# Nanobody edits against the copper chaperone PCu(A)C

Target, PCu(A)C from Chromatiaceae (possibly one domain of the protein): MVSSDAAAADAATELDIATPYARAVPAGTPHSAAFMSITNQGTADRALVAATSPVAEAVELHTHQRDAGIMRMRQVERIELPAGTTVALAPGGLHLMLIGLSGALEADTTLPLTLTLDDGSQLELSVPVAAPVTGGSSPSAQ

Starting nanobody (VHH): QVQLQESGGGLVQPGGSLRLSCAASGTISKYSRMGWYRQAPGKERELVASILNEEFIDYAESVEGRFTISRDNVKNTLYLQMNSLKPEDTAMYYCRDRRTNSWGQGTQVTVSS

A model of the two together, with the target as the first chain:
Amino acid sequence: MVSSDAAAADAATELDIATPYARAVPAGTPHSAAFMSITNQGTADRALVAATSPVAEAVELHTHQRDAGIMRMRQVERIELPAGTTVALAPGGLHLMLIGLSGALEADTTLPLTLTLDDGSQLELSVPVAAPVTGGSSPSAQ
Amino acid sequence: QVQLQESGGGLVQPGGSLRLSCAASGTISKYSRMGWYRQAPGKERELVASILNEEFIDYAESVEGRFTISRDNVKNTLYLQMNSLKPEDTAMYYCRDRRTNSWGQGTQVTVSS
Repeated sequence: MVSSDAAAADAATELDIATPYARAVPAGTPHSAAFMSITNQGTADRALVAATSPVAEAVELHTHQRDAGIMRMRQVERIELPAGTTVALAPGGLHLMLIGLSGALEADTTLPLTLTLDDGSQLELSVPVAAPVTGGSSPSAQ
Repeated sequence: QVQLQESGGGLVQPGGSLRLSCAASGTISKYSRMGWYRQAPGKERELVASILNEEFIDYAESVEGRFTISRDNVKNTLYLQMNSLKPEDTAMYYCRDRRTNSWGQGTQVTVSS
């Protein structure tokens, strides 16, 4: 159970989000992914524990893991954000999986995304939707 | 809030099998990840397996190949088929609905010769 009442040192106020984007997909595609760089500018270790968006039925925290030479996605319960560090959510690594999309994600639009930190505080983002970048990793992250 | 109730635990010999069930009191969204967790005496609760759908299933390394998670969205029921049981699998097993962070009361699995 996360606490939502810790106003004076909210984790959300200590994070800097850089280069957020979500991958454009046509209508009928069941999922997509979102990426960003997260810098914890505070002195306490934090963690991302949940995310939501009205464009998806669920948003899950995922990573890629190599098992016997095969890359596979794994859901994780949290993404650690150590104090003073930058954690990348990027193709081929940690990412947010948008599951059960209500429609297309069109390039050059934005989507709302709410991140929930381990102290219950929330960070609301307007995430640009972009065409996939060349040289990306697995298709589920592209 | 959804109420979750586990069943199917018990005492079994090493190498044996058990099938756990978790019944939900209402509809669970097919987009909510459900999971089985376990807690052995003196240890922290750990993930055993989780499922969103057949495309998104995760297993703990210690149980992969021996346990199979499945769900029936019509019956709102989660299952765990446990084969080739070992004494190390002895624990209280809990069902979880991740979207609502709802937990069942647990069912005991004891693997002992």

The site lies mostly on target strands. It combines acidic Glu57, Glu60 and Glu77, basic Arg72 and Arg74, polar Gln75, and a patch of His31, His62, Met73, Met97 and Ile99. Numbering runs sequentially along each chain, without an antibody scheme. All structures and binding effects here are computed, and none is measured.

At the start, binder Tyr31, Leu52 and Phe56 rest against the target surface. Binder Arg33 forms a salt bridge with target Glu60, binder Glu64 with target Arg72, and binder Arg96 and Arg98 with target Glu77. Every edit is in the binder, and each mutant is built on the running best and compared with it.

## Arg33Asn + Phe56Gln + Arg99Asn

The predicted effect is strongly negative, and the mutant is dropped. CDR1's Arg33 pairs with target Glu60, CDR2's Phe56 touches target His31, His62 and Met73, and CDR3's Arg99 hydrogen-bonds to the target's Glu57 backbone. With neutral amides in their place, no reliable binding pose emerges. Losing positive charge beside an acidic site is a plausible cause, though the edits cannot be separated.

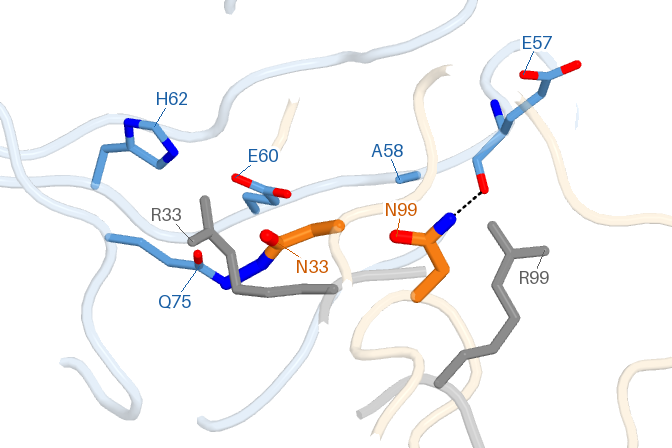
Arg33Asn and Arg99Asn near target Glu57, Glu60 and Gln75, with old side chains gray, new ones orange and target residues blue. Throughout, dashed lines are the polar contacts of just the one model drawn; the text follows the consensus of the predictions, so the two can differ.

## Tyr31Lys + Glu55Leu + Asn101Phe

The modelled interaction gets much weaker, with no dependable placement of the binder, so the starting design stays. Of the original residues, only Tyr31 in CDR1 makes substantial contact, lying against target Glu57, Ile99 and Gly100. Glu55 grazes target His31, and Asn101 has no lasting partner. A flexible lysine may be a poor substitute for the flat ring.

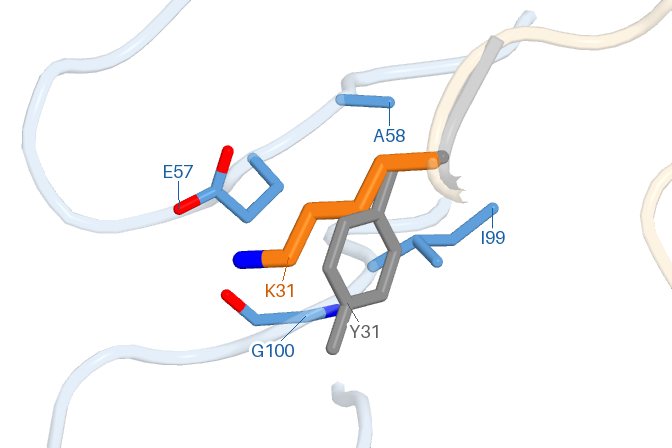
Tyr31Lys laid onto the earlier pose, beside target Glu57, Ile99 and Gly100.

## Phe56Gln + Asp58Gln + Arg98Asn

The modelled interaction is about unchanged, and the edits are not kept. Gln56 gives up the ring's packing and only brushes target Met73. Asn98 loses the salt bridge and backbone hydrogen bond to target Glu77, and the pairing of binder Glu64 with target Arg72 also disappears.

In exchange, CDR2's Gln58 lies against target Arg74 and Gln75 and hydrogen-bonds to the Gln75 backbone, where aspartate hardly reached. Binder Arg99 also settles against target Glu57. These gains may offset the losses, and neither Phe56 nor Arg98 is indispensable here.

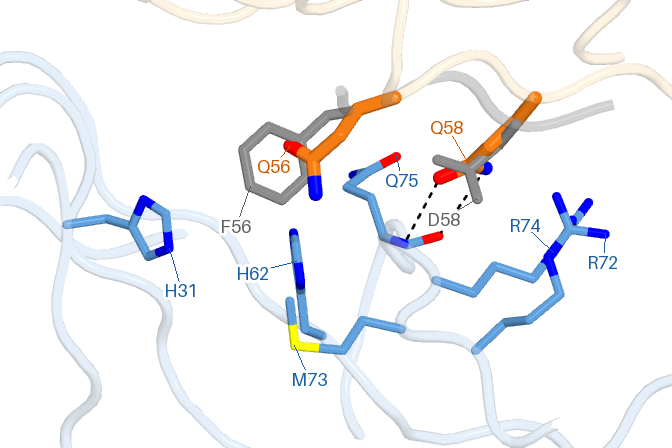
Asp58Gln and Phe56Gln with target His31, His62, Met73, Arg74 and Gln75.

## Glu54Pro + Arg99Lys + Asn101Asp

The predicted effect is neutral, leaving the running best as it is. Lys99 preserves arginine's positive charge and its hydrogen bond to the target's Glu57 backbone. Positions 54 in CDR2 and 101 in CDR3 have no steady target contact before or after, which probably explains their tolerance.

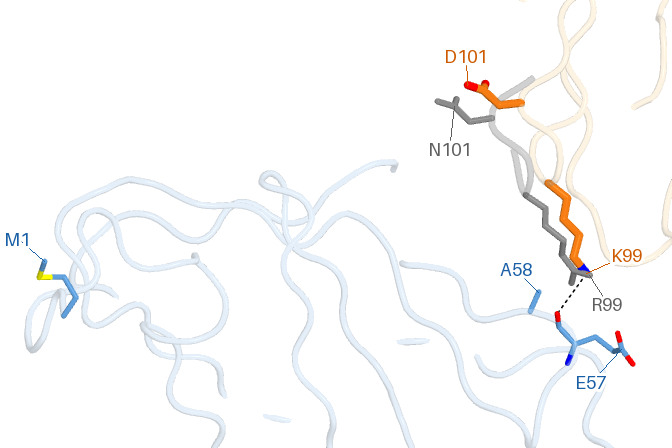
Arg99Lys and Asn101Asp with target Met1, Glu57 and Ala58.

## Ser29Pro

The modelled interaction gets stronger, and this mutant becomes the running best. Neither serine nor proline at this CDR1 position holds a contact with the target. Elsewhere, binder Asp58 gains a hydrogen bond to the target's Gln75 backbone. Proline restricts backbone motion and may steady the loop, but the contacts do not show how the two changes are linked.

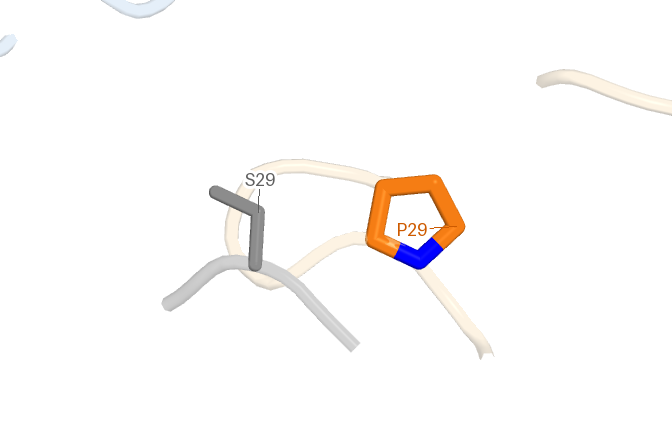
Ser29Pro, with no target residue close enough to be drawn.

## Arg33Glu + Leu52Asn + Arg98Lys

This combination has a large negative predicted effect and is discarded. No credible complex is obtained. Glu33 would set a negative charge against target Glu60, replacing attraction with repulsion. Asn52 puts a polar group where CDR2's leucine covers target Ile99. Lys98 retains the charge that suits target Glu77, making it the least likely cause.

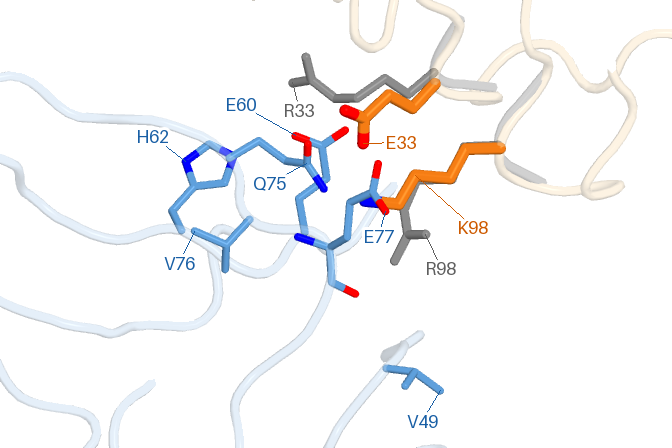
Arg33Glu and Arg98Lys laid onto the earlier pose, near target Glu60, Gln75 and Glu77.

## Leu52Arg + Tyr59Ile + Arg96Tyr

Here the modelled interaction weakens sharply and the pose becomes uncertain, so the running best stands. Arg52 brings a long, charged side chain to leucine's nonpolar contact with target Ile99. Tyr96 cannot form arginine's salt bridge from CDR3 to target Glu77. Either could matter, while Tyr59 in CDR2 has no stable contact to lose.

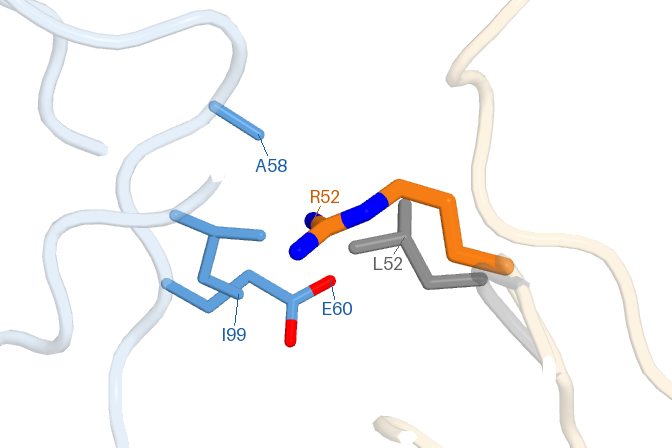
Leu52Arg laid onto the earlier pose, near target Ala58, Glu60 and Ile99.

## Tyr31Glu + Arg33Tyr + Arg98Ile

The predicted effect is heavily negative, and none of the edits is retained. The binder finds no convincing position. Glu31 replaces the ring beside target Glu57 with a like charge, while Tyr33 and Ile98 remove the positive partners of target Glu60 and Glu77. Together they probably make the binder a poor electrostatic match for the site.

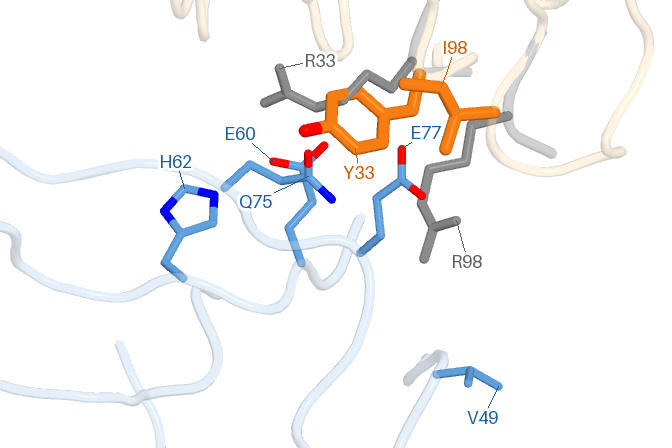
Arg33Tyr and Arg98Ile laid onto the earlier pose, near target Glu60, Gln75 and Glu77.

## Asp58Ser

The modelled interaction becomes far weaker, and Asp58 stays. In the running best it hydrogen-bonds to the target's Gln75 backbone, whereas the serine mutant has no trustworthy pose. Since this is a lone edit, the loss belongs to position 58. Serine may be too short to reach the strand as aspartate and glutamine can.

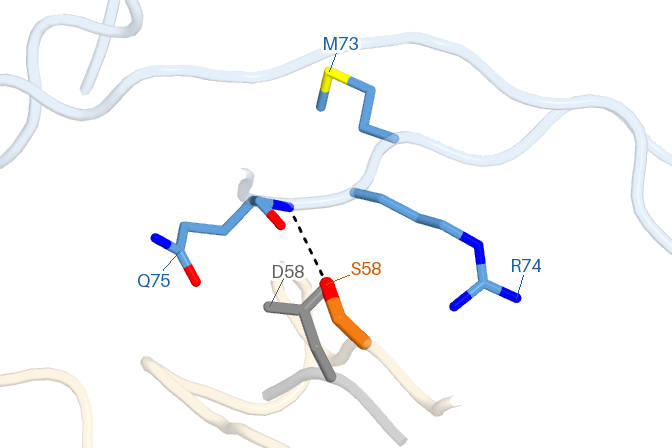
Asp58Ser beside target Met73, Arg74 and Gln75.

## Asp58Asn + Tyr59Trp

The predicted effect is positive, and both edits carry forward. Asn58 keeps the hydrogen bond to the target's Gln75 backbone, and also hydrogen-bonds to and rests against that residue's side chain. An amide can both donate and accept hydrogen bonds, which suits a glutamine partner. Trp59 gains a bond from its own backbone to target Arg74, where tyrosine had no steady contact. Either edit may supply the benefit.

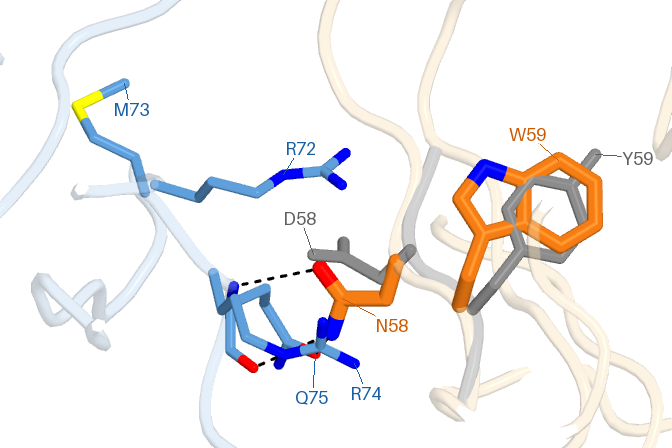
Asp58Asn and Tyr59Trp along target Arg72, Met73, Arg74 and Gln75.

## Leu52Ala + Phe56Tyr + Asn58Thr

With these edits the modelled interaction is much weaker, and they are set aside. No well-defined pose remains. Alanine is too small to match leucine's coverage of target Glu60 and Ile99. Tyr56 adds a hydroxyl to a ring that now sits against target His31, His62, Met97 and Ile99. Threonine, short like serine, may miss asparagine's bonds to target Gln75.

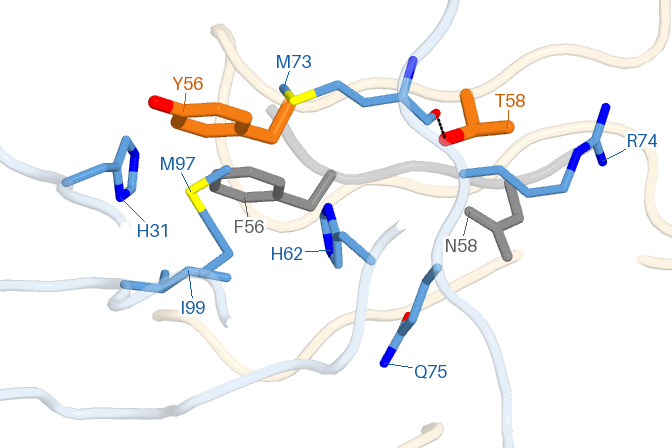
Phe56Tyr and Asn58Thr with target His31, His62, Gln75, Met97 and Ile99.

## Tyr31Trp + Ser50Lys + Asn58Asp

A large negative effect is predicted, without a reliable pose, and the running best is unchanged. Trp31 enlarges the ring against target Glu57 and Ile99. Lys50 adds length and charge in CDR2, where serine just skims target Gln75. Asp58 gives up the amide, but earlier designs accommodate it, so crowding at position 31 or 50 seems likelier.

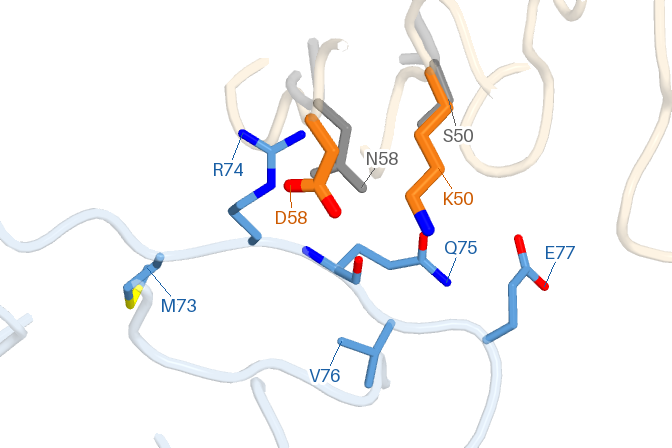
Asn58Asp and Ser50Lys laid onto the earlier pose, beside target Arg74, Gln75 and Glu77.

## Arg33Lys + Phe56Ser + Trp59Pro

The modelled interaction weakens greatly, so the mutant is dropped. Its placement on the target is unresolved. Lys33 keeps the charge but lacks the flat guanidinium group with which arginine can meet target Glu60 and Gln75. Ser56 removes the aromatic ring, and Pro59 has no backbone NH and could disturb the bond to target Arg74. Lysine alone therefore cannot be blamed.

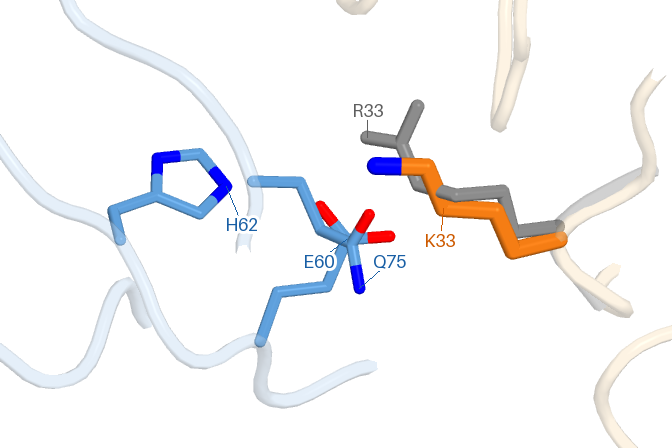
Arg33Lys laid onto the earlier pose, near target Glu60, His62 and Gln75.

## Asn53Leu + Glu54Asp + Arg98Lys

The predicted effect is positive, making this the new running best. Leu53 in CDR2 lightly touches target His31 and Ile99, where asparagine made no steady contact, and position 54 still has no partner. Lys98 keeps the salt bridge to target Glu77 but loses arginine's packing there and its hydrogen bonds to the target's Val49 and Glu77 backbones. Binder Arg96 also loses its bridge to Glu77. The contacts do not readily explain the gain.

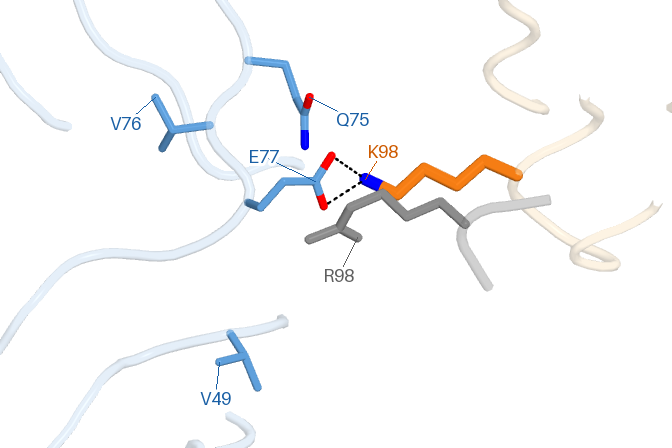
Arg98Lys with target Val49, Gln75, Val76 and Glu77.

## Phe56Ile + Asn58Trp + Lys98Gly

The result is a far weaker modelled interaction with no settled pose, and the edits are discarded. Ile56 replaces a ring spanning target His31, His62, Met73, Met97 and Ile99. Bulky Trp58 displaces the amide bonded to the target's Gln75 backbone, and Gly98 removes the remaining salt bridge to target Glu77. Unlike the earlier mutant with Gln58, this one may have nothing to offset its losses.

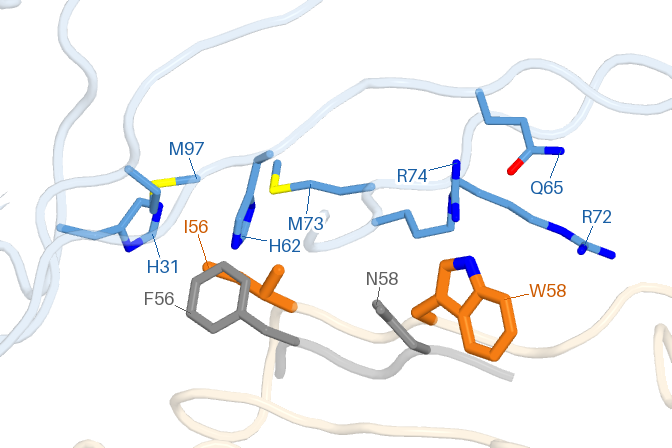
Phe56Ile and Asn58Trp with target His31, His62, Met73, Arg74 and Met97.

## Trp59Glu + Arg99Lys + Asn101Asp

The modelled interaction gets stronger, and the edits are kept. Glu59 loses tryptophan's packing against target Arg72 and forms no steady contact. Lys99 grazes target Glu57, while Arg99 by now has no lasting partner, and position 101 stays unengaged. The edits at 99 and 101 were part of a neutral mutant earlier, so Glu59 may help through distant attraction to target Arg72 and Arg74. No contact confirms this.

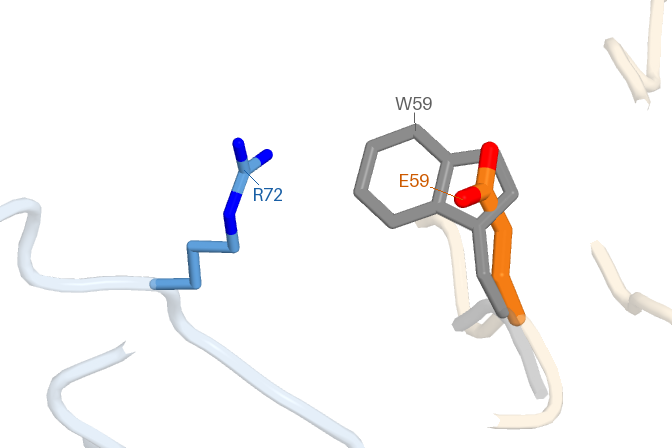
Trp59Glu beside target Arg72.

## The overall best design

Final sequence: QVQLQESGGGLVQPGGSLRLSCAASGTIPKYSRMGWYRQAPGKERELVASILLDEFINEAESVEGRFTISRDNVKNTLYLQMNSLKPEDTAMYYCRDKKTDSWGQGTQVTVSS

Relative to the start, it carries Ser29Pro + Asn53Leu + Glu54Asp + Asp58Asn + Tyr59Glu + Arg98Lys + Arg99Lys + Asn101Asp. Its modelled interaction is far stronger, and its interface is predicted with confidence.

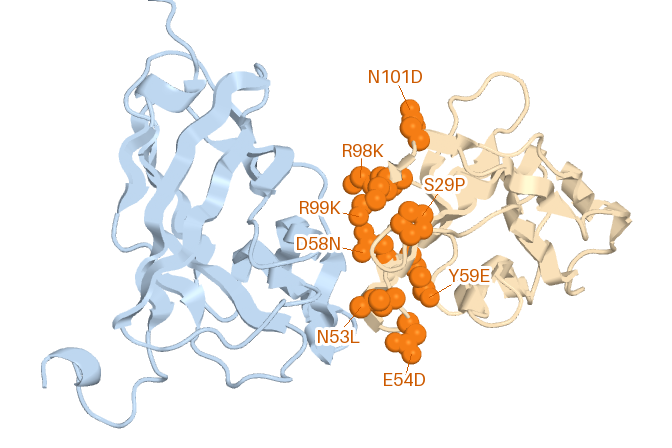
The whole final complex, with the target pale blue, the binder pale orange and side chains that differ from the start as orange spheres.

## What this target wants from a binder

The predictions favor positive binder residues opposite the target's glutamates: Arg33 for Glu60, and lysine or arginine at 98 for Glu77. They also favor nonpolar coverage of target Ile99 and its surroundings by binder Tyr31, Leu52 and Phe56. Binder Glu55 adds a hydrogen bond to target His31, and binder Glu64 pairs with target Arg72.

Binder position 58 appears to need a polar side chain long enough to reach the target's Gln75 backbone, with asparagine in the best design. Proline at binder position 29 helps without touching the target, while positions 54 and 101 look tolerant.

The clearest thing to avoid is serine at 58. Replacing binder Tyr31, Arg33 or Leu52 also looks risky: every such mutant has a much weaker modelled interaction, although each carries other edits too.